# Binding the ABM domain-containing protein of Gammaproteobacteria

Target, the ABM domain-containing protein: MELNTDSGHVTVIIDVSFTESPEVVTAFIRDEQTPFIVNQGGDQLERFEWYLDEDSQSGTLIEAFHSPAAWEILADKVLGSPVNIRFGELFTINNFTVLGALTPKLNEKLQAMNPQIKSYVGGAC

Starting design, a 94-residue minibinder: GDMTEEEKERAKNKARFLYANMRGYFERQLEEVKEDDPDEELIAEIEDILELLEMAFKEVLELVDNGDDPEAVLKSFQELLSMFFRAYIRLIQQ

Backbone model:
Amino acid sequence: MELNTDSGHVTVIIDVSFTESPEVVTAFIRDEQTPFIVNQGGDQLERFEWYLDEDSQSGTLIEAFHSPAAWEILADKVLGSPVNIRFGELFTINNFTVLGALTPKLNEKLQAMNPQIKSYVGGAC
Amino acid sequence: GDMTEEEKERAKNKARFLYANMRGYFERQLEEVKEDDPDEELIAEIEDILELLEMAFKEVLELVDNGDDPEAVLKSFQELLSMFFRAYIRLIQQ
Repeated sequence: MELNTDSGHVTVIIDVSFTESPEVVTAFIRDEQTPFIVNQGGDQLERFEWYLDEDSQSGTLIEAFHSPAAWEILADKVLGSPVNIRFGELFTINNFTVLGALTPKLNEKLQAMNPQIKSYVGGAC
Repeated sequence: GDMTEEEKERAKNKARFLYANMRGYFERQLEEVKEDDPDEELIAEIEDILELLEMAFKEVLELVDNGDDPEAVLKSFQELLSMFFRAYIRLIQQ
């Protein structure tokens, strides 16, 4: 493991709640959203992982990208897609965290989401 | 803040996300229609939808701030967005 002094990676953490049944939202995640994201993300996407707490009907989505530009490429395909419209129907976003940098275009698009942005300062990978 | 202010802020955040998605969809549609066999009537229709979406969004933010039931306002906004989307899909499938 080496010290990473110049990380370009971006991690996005999205905390949500939902009111539909766990079965409905799980089917959406597995059968609709994940296949779409994998197909559109290709080599840009390092991680796309969902975690749910069925009792509280809450969840967390973790996305990771090699760079802010990689995230922008996927975001341009995803925002406004029918899959992402359905995501917005099923979930309420309670917290939106960005670990890393944003491109200028992403910064403009995400202002309405009021993201918590935290810059990379060091680590190892 | 109190619980009412927290409910208002959550409702506004959801409205912002829903609006960003629907605006993104119609902006993409507008670019595609302009590029791939421009239809001036369809272009004008999409531009009208974008204007109505913005007006509806601004009204939702105001109603959430001033109203007693942010969840009801948000539900009405979702229904309106769904109506725009389905009406447009029917239009382009003809």

Every gain, loss and tie described here is a computed estimate, as are the structures; none has been measured.

## Helix 1 beside G80 and I85

The first variant changes four residues of the starting design, which serves as the first current lead: M22I, Y25F and R28E on the binder's helix 1, and F85Y on its helix 3. The complex it forms with the target is predicted to be weaker than the current lead's. In the lead, M22, Y25 and F85 all pack on the target's I85, Y25 also reaches G80, and R28 hydrogen-bonds to the backbone of D76 and L79. The variant's interface is not modelled reliably enough to show what replaces these contacts. One plausible reason for the loss is R28E, which puts a negative charge where a positive one sat near the acidic D76, but the four edits cannot be separated. The starting design remains the lead.

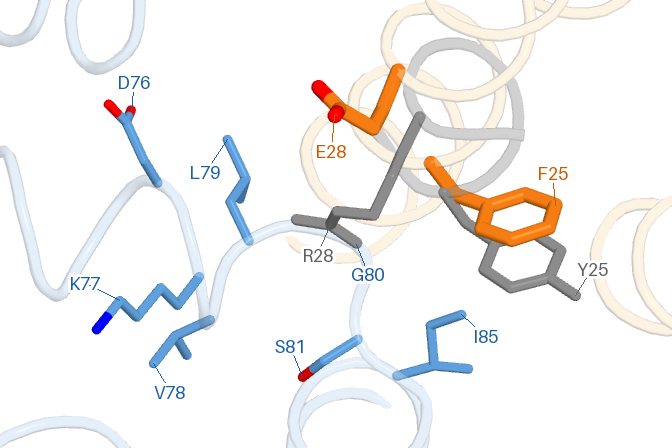
Close-up of R28E and Y25F near the target's D76, L79, G80 and I85, with the old side chains gray, the new ones orange and the target's residues blue. In every panel, a dashed line is a polar contact in that particular model; the text counts only contacts that most of the models share.

F17E and Q78K come next, and together they seem to diminish predicted affinity. F17, in the middle of helix 1, packs on the target's F87, G88, I93 and M113, a largely nonpolar surrounding. Q78, on helix 3, only grazes G88 and E89. The new contacts cannot be read with confidence. A charged glutamate probably suits F17's greasy surroundings poorly, though Q78K may share the blame. The lead is unchanged.

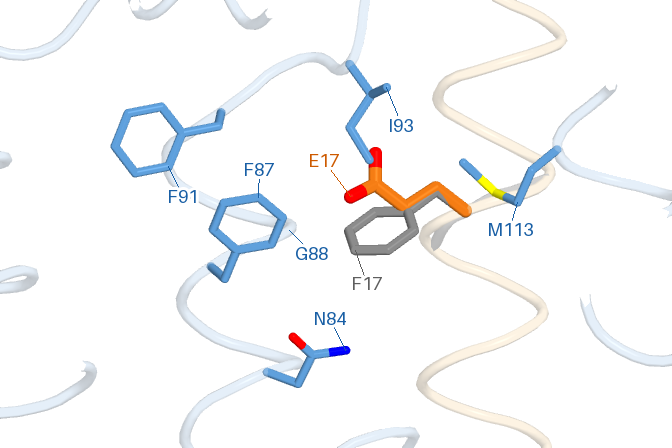
Close-up of F17E, laid onto the earlier design's pose, near the target's F87, G88, I93 and M113.

Y25M, placed alone in the current lead, leaves predicted binding about where it was. The methionine packs on G80 and I85, just as the tyrosine did. Around it, K14 exchanges its hydrogen bond to T92 for one to the backbone of G88, while L18 and M22 lose their packing on G88 and I85. Methionine is also large and mostly nonpolar, which may be why it can stand in for the aromatic ring here. With no gain predicted, Y25 stays.

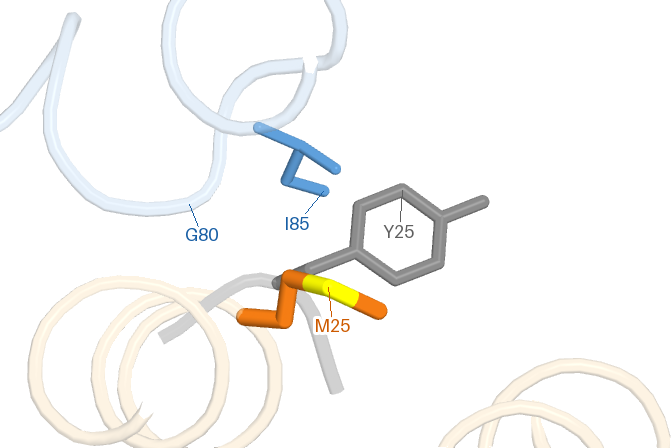
Close-up of Y25M beside the target's G80 and I85.

## Helix 1 from G88 to A112, and its far end

With R16H and L18Y, the binder is expected to bind about as tightly as the current lead. R16 packs on the target's A112, and the histidine finds no lasting partner. L18 packs on G88, which the tyrosine only brushes. K14 also loses its hydrogen bond to T92. Contacts thin out, yet the prediction holds, and nothing in the modelled interface says what compensates. The edits are not carried forward.

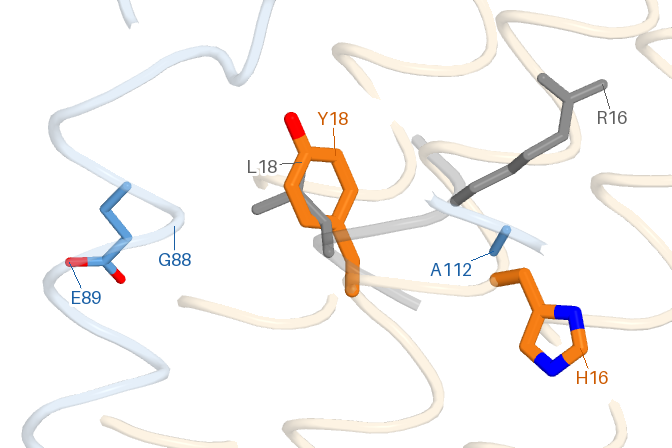
Close-up of L18Y and R16H near the target's G88, E89 and A112.

As a result of R28Y and Q78L, predicted affinity decreases. R28 sits toward the end of helix 1, where its side chain hydrogen-bonds to the backbone of D76 and L79; Q78 makes only slight contact with G88 and E89. The variant's own contacts are too uncertain to interpret. Tyrosine lacks arginine's positive charge, which may matter beside D76, but Q78L changes at the same time. The lead stands.

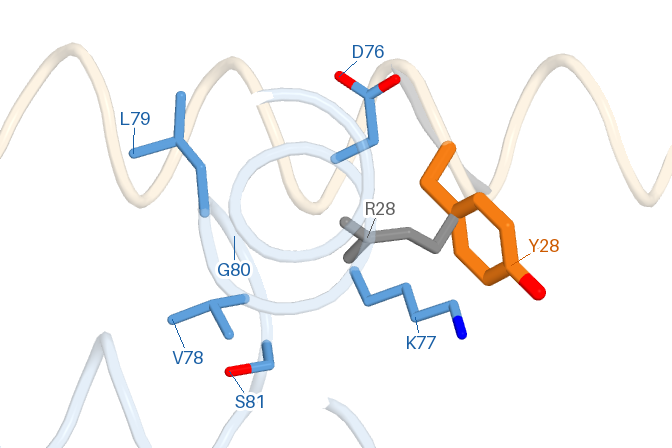
Close-up of R28Y, laid onto the earlier design's pose, near the target's D76, L79 and G80.

The next variant combines R10L, L18H, N21T and R28K, all on helix 1, and its complex with the target is predicted to be weaker than the current lead's. The residues replaced do quite different work: R10 touches N94 lightly, L18 packs on G88, R28 holds the backbone of D76 and L79, and N21 hydrogen-bonds to the backbone of G80 and N84 and to the side chain of N84. Their replacements have no dependable modelled contacts. Threonine cannot offer the amide group of N21, a possible reason for the loss, but no edit can be singled out. None is kept.

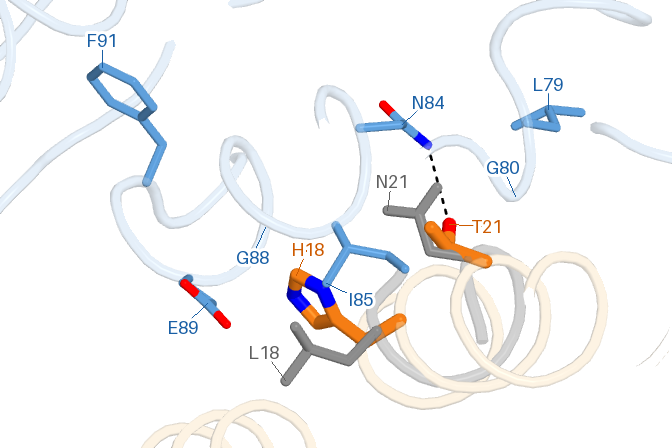
Close-up of N21T and L18H near the target's G80, N84, I85 and G88.

## Helix 3, and the leucine at position 18

F85R, made alone on helix 3, seems to enhance affinity, and the predicted gain is large. F85 packs on the target's I85; the arginine makes only light contact with P82 and I85. Nearby, Q78 now packs on E89. These contacts do not account for so large a change. Arginine may simply be more comfortable than phenylalanine if the position is partly exposed to water, but that is a guess. F85R is carried forward, and the design containing it becomes the current lead.

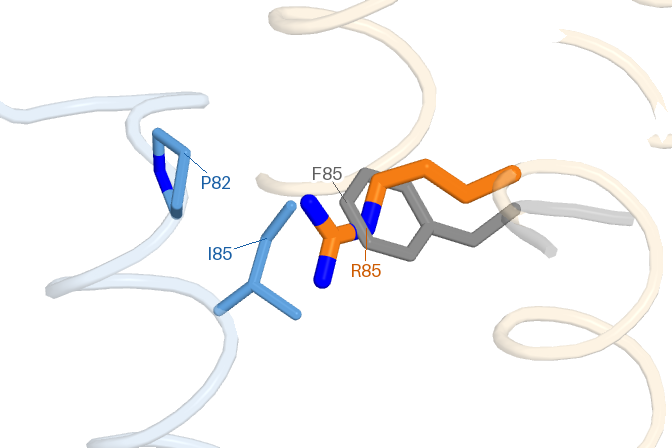
Close-up of F85R near the target's P82 and I85.

L18I, when placed in this new lead, shifts predicted binding strongly in the unfavorable direction. The leucine packs on G88, and the isoleucine keeps no steady contact with the target. M22 and Y25 also lose their packing on I85, and K14 its hydrogen bond to T92, although R10, K14 and R16 pick up other contacts. The two side chains are equally nonpolar and equal in size, so the difference presumably lies in shape: isoleucine branches closer to the backbone. Losing G88 cannot be the whole story, since L18Y, paired with R16H, nearly lost it too at no predicted cost. L18 stays.

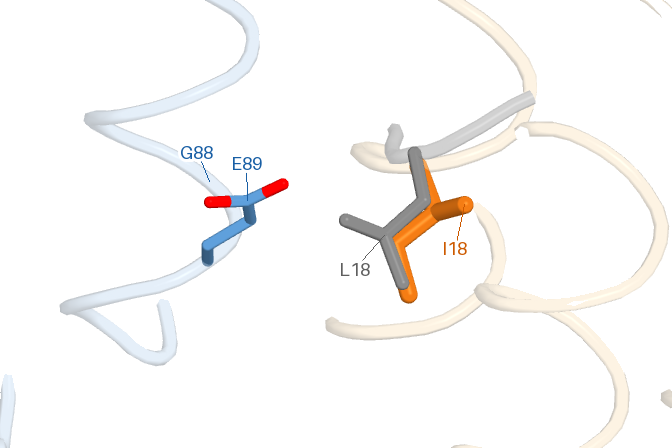
Close-up of L18I near the target's G88 and E89.

With L81A, the binder is expected to bind less tightly. L81 lies on helix 3 and touches nothing on the target, before or after the edit. The changes appear elsewhere: L18 loses G88, Y25 loses I85 and K14 loses its hydrogen bond to T92, while N13 and R16 gain hydrogen bonds to the backbone of I93 and A112. The effect must therefore be indirect, perhaps because alanine fills less space within the binder. L81 is retained.

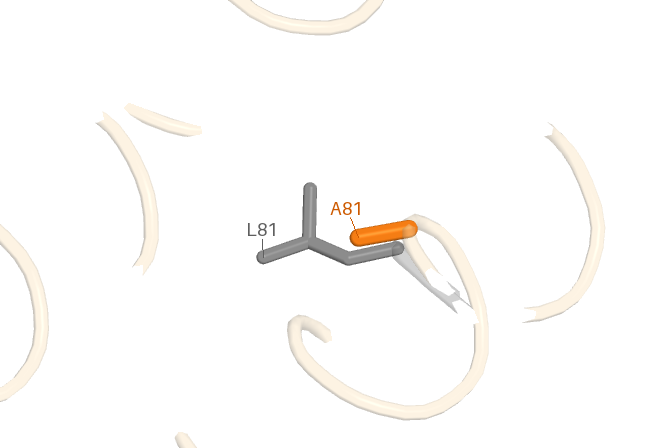
Close-up of L81A, with the old binder laid onto the new pose and no target residue close enough to be drawn.

## The two ends of helix 1

As a result of R10L, A20M, G24S and R28Y together, predicted affinity increases. L10 packs on N94, which R10 only brushed. M20 packs on L110 and M113, where A20 had slight contact with L79, and S24 packs on L79, where G24 barely met G80. Against this, Y28 gives up the hydrogen bonds of R28 to the backbone of D76 and L79. Elsewhere, E27 forms a salt bridge with K109. Larger side chains at 10, 20 and 24 plausibly bury more surface, but the gain belongs to the set, not to any one member. All four edits are carried forward into the new lead.

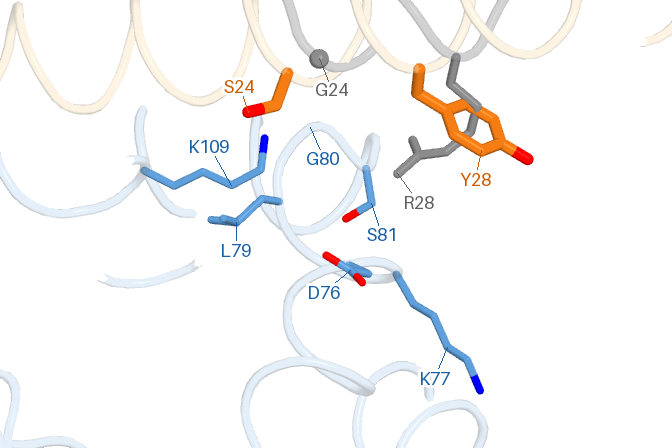
Close-up of R28Y and G24S near the target's D76, L79, G80 and K109.

The complex between the target and the Y25D variant is predicted to be far weaker than the current lead's. D25 still packs on G80, as Y25 does, but M22 loses I85 and Q78 loses E89. Aspartate is small and negatively charged, a likely poor match for a spot beside the nonpolar I85. Y25M, uncharged and bulky, carried no such predicted penalty. Y25 remains.

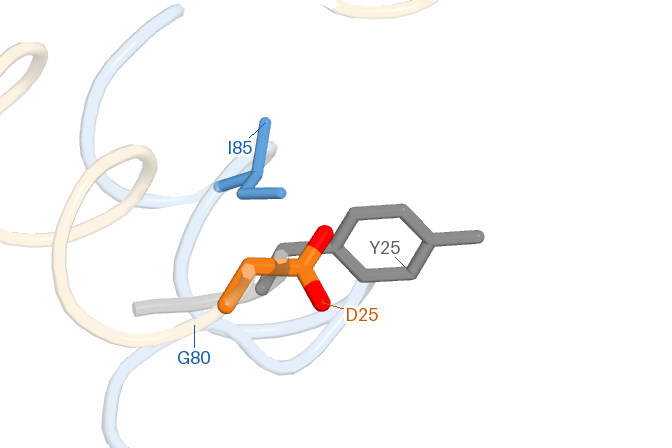
Close-up of Y25D beside the target's G80 and I85.

R85H returns to helix 3 and seems to diminish predicted affinity. In the current lead R85 packs on P82, and the histidine makes no steady contact with the target. R16 gains a hydrogen bond to the backbone of A112, evidently without making up the difference. Histidine is shorter than arginine, which may be why it falls short of P82. R85 is kept.

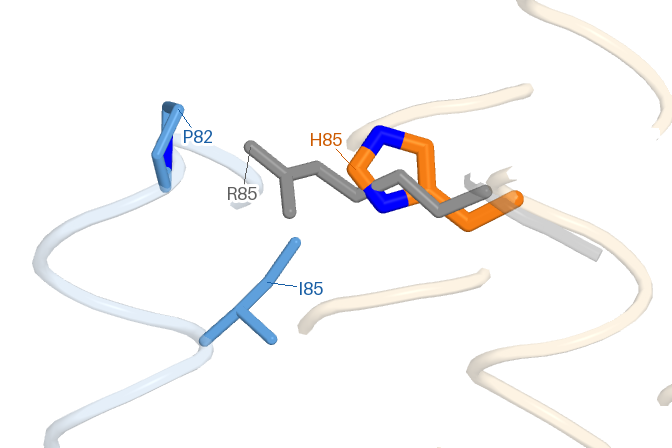
Close-up of R85H near the target's P82 and I85.

L10M and N21S, when placed together in the current lead, shift predicted binding strongly in the unfavorable direction. M10 only skims S17, T92 and N94, where L10 packed on N94. S21 keeps the hydrogen bond to N84's side chain and the packing on I85, but loses those to the backbone of G80 and N84, along with the packing on N84. Serine is smaller than asparagine and has no amide, which could explain the lost bonds; how much L10M adds is unknown. Neither edit is adopted.

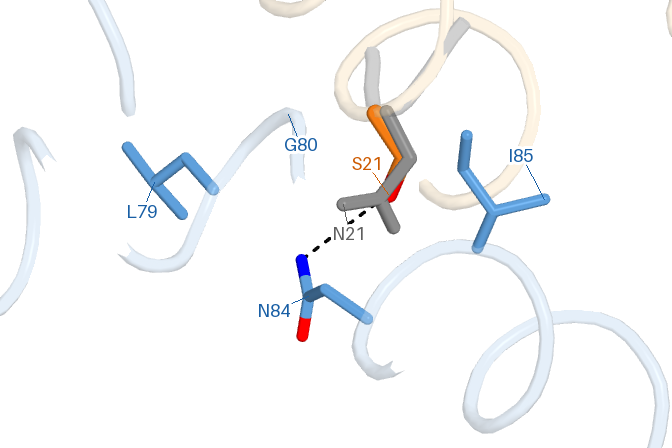
Close-up of N21S near the target's G80, N84 and I85.

With S24L and Y28R, the binder is expected to bind more tightly than the current lead. L24 packs on L79, as S24 did, now with a larger nonpolar side chain. R28 recovers the hydrogen bonds to the backbone of D76 and L79 that Y28 could not make. L10 also packs on T92 and R16 on A112, while N13 and K14 lose hydrogen bonds to the backbone of I93 and E89. Recovering R28's bonds is a reasonable explanation, but the two edits were not tested apart. Both are carried forward, giving a new lead.

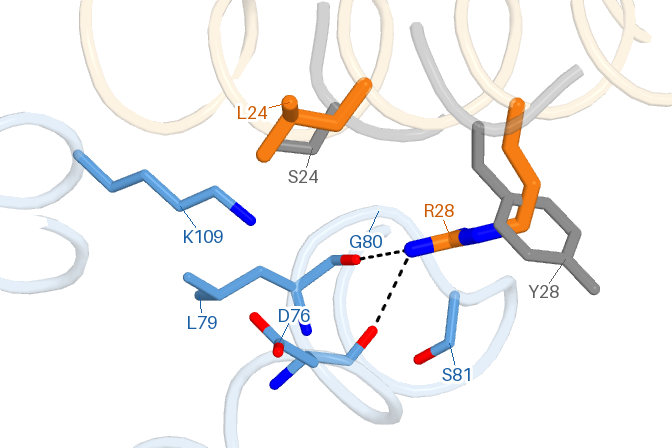
Close-up of S24L and Y28R near the target's D76, L79 and G80.

## Away from the contact surface, and back to its center

As a result of F26M and S76A, predicted affinity decreases. Neither position, on helix 1 or helix 3, touches the target in either design. What changes is nearby: K14 loses its hydrogen bond to the backbone of G88, and Q78 its packing on E89. The influence is presumably indirect, and the contacts do not show which edit is responsible. The lead is unchanged.

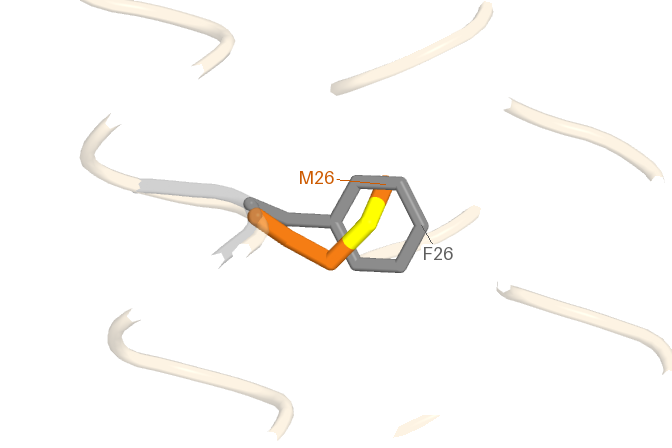
Close-up of F26M, with no target residue close enough to be drawn.

The variant with L10H, M20I, L24V and Q78F is predicted to form a far weaker complex with the target than the current lead does. Many contacts survive or even increase: H10 hydrogen-bonds to N94, I20 packs on A112 and M113, V24 on L79 and G80, and F78 on E89. The losses are the packing of L18 on E89 and of N21 and Y25 on I85. The contact list does not explain so large a drop, and no edit can be isolated. None is kept.

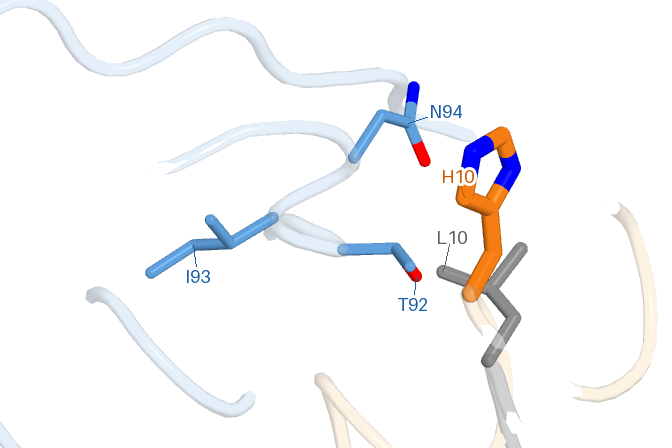
Close-up of L10H near the target's T92, I93 and N94.

K14E, M20I, N21E and Q78I together seem to diminish predicted affinity by a wide margin, and the binder settles in a different pose. K14 had hydrogen-bonded to the backbone of G88 and F91 and to T92's side chain; E14 instead pairs with K109. N21 had held the backbone of G80 and the side chain of N84; E21 bonds to the backbone of I93. Reversing the charge at 14 may help dislodge the original arrangement, but the four edits act together. The lead stands.

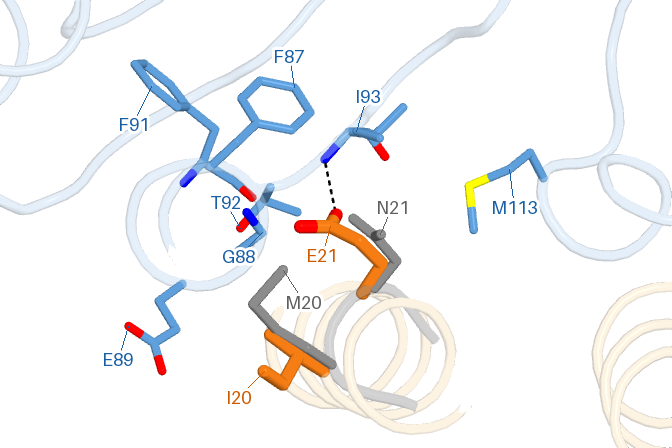
Close-up of N21E and M20I, with the old binder laid onto the new pose, near the target's G88, E89, F91 and I93.

## The final design

The best design overall is the lead that came from S24L and Y28R. It differs from the start by R10L, A20M, G24L and F85R, and is predicted to bind far more tightly.

Final design: GDMTEEEKELAKNKARFLYMNMRLYFERQLEEVKEDDPDEELIAEIEDILELLEMAFKEVLELVDNGDDPEAVLKSFQELLSMFRRAYIRLIQQ

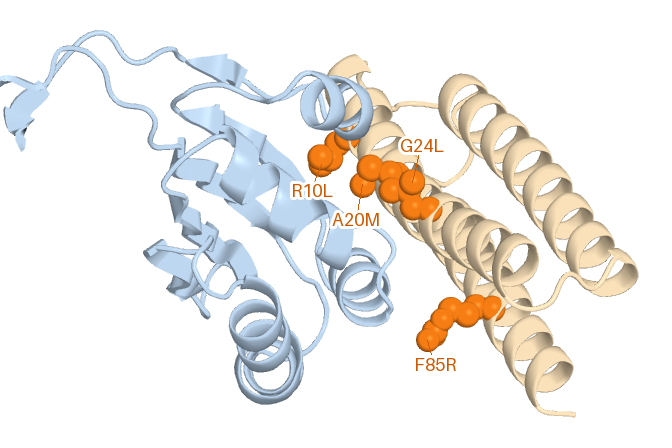
The whole final complex, target pale blue and binder pale orange, with the side chains that differ from the start as orange spheres.

## What this target wants from a binder

The predictions favor a helix 1 that presents nonpolar side chains in the middle and hydrogen-bonding ones around them. F17 fills the nonpolar ground between F87 and M113, and a charge there is best avoided, though F17E was tried only alongside Q78K. L18 is favored over isoleucine, clearly so when tested alone. Position 25 wants bulk without charge: tyrosine and methionine are predicted to be equivalent, and aspartate far worse.

Polar anchors matter too, with less certainty about each. N21 joins G80 and N84, and every variant that replaced it is predicted to be weaker, always with other edits present. K14 serves G88, F91 and T92, and its one replacement, by glutamate, came in a group that moved the binder. R28 suits the backbone of D76 and L79, yet tyrosine there appeared in both a weaker and a stronger variant, so arginine is preferred rather than proven essential.

At the edges, leucine at 10 and 24 and methionine at 20 belong to the best design, but their separate contributions are unknown. On helix 3, arginine at 85 has the clearest support, outdoing both phenylalanine and histidine in single edits. Q78 is best left alone, since each replacement came in a weaker variant, never by itself. Finally, L81 shows that a residue far from the target can still matter: trimming it is predicted to cost affinity.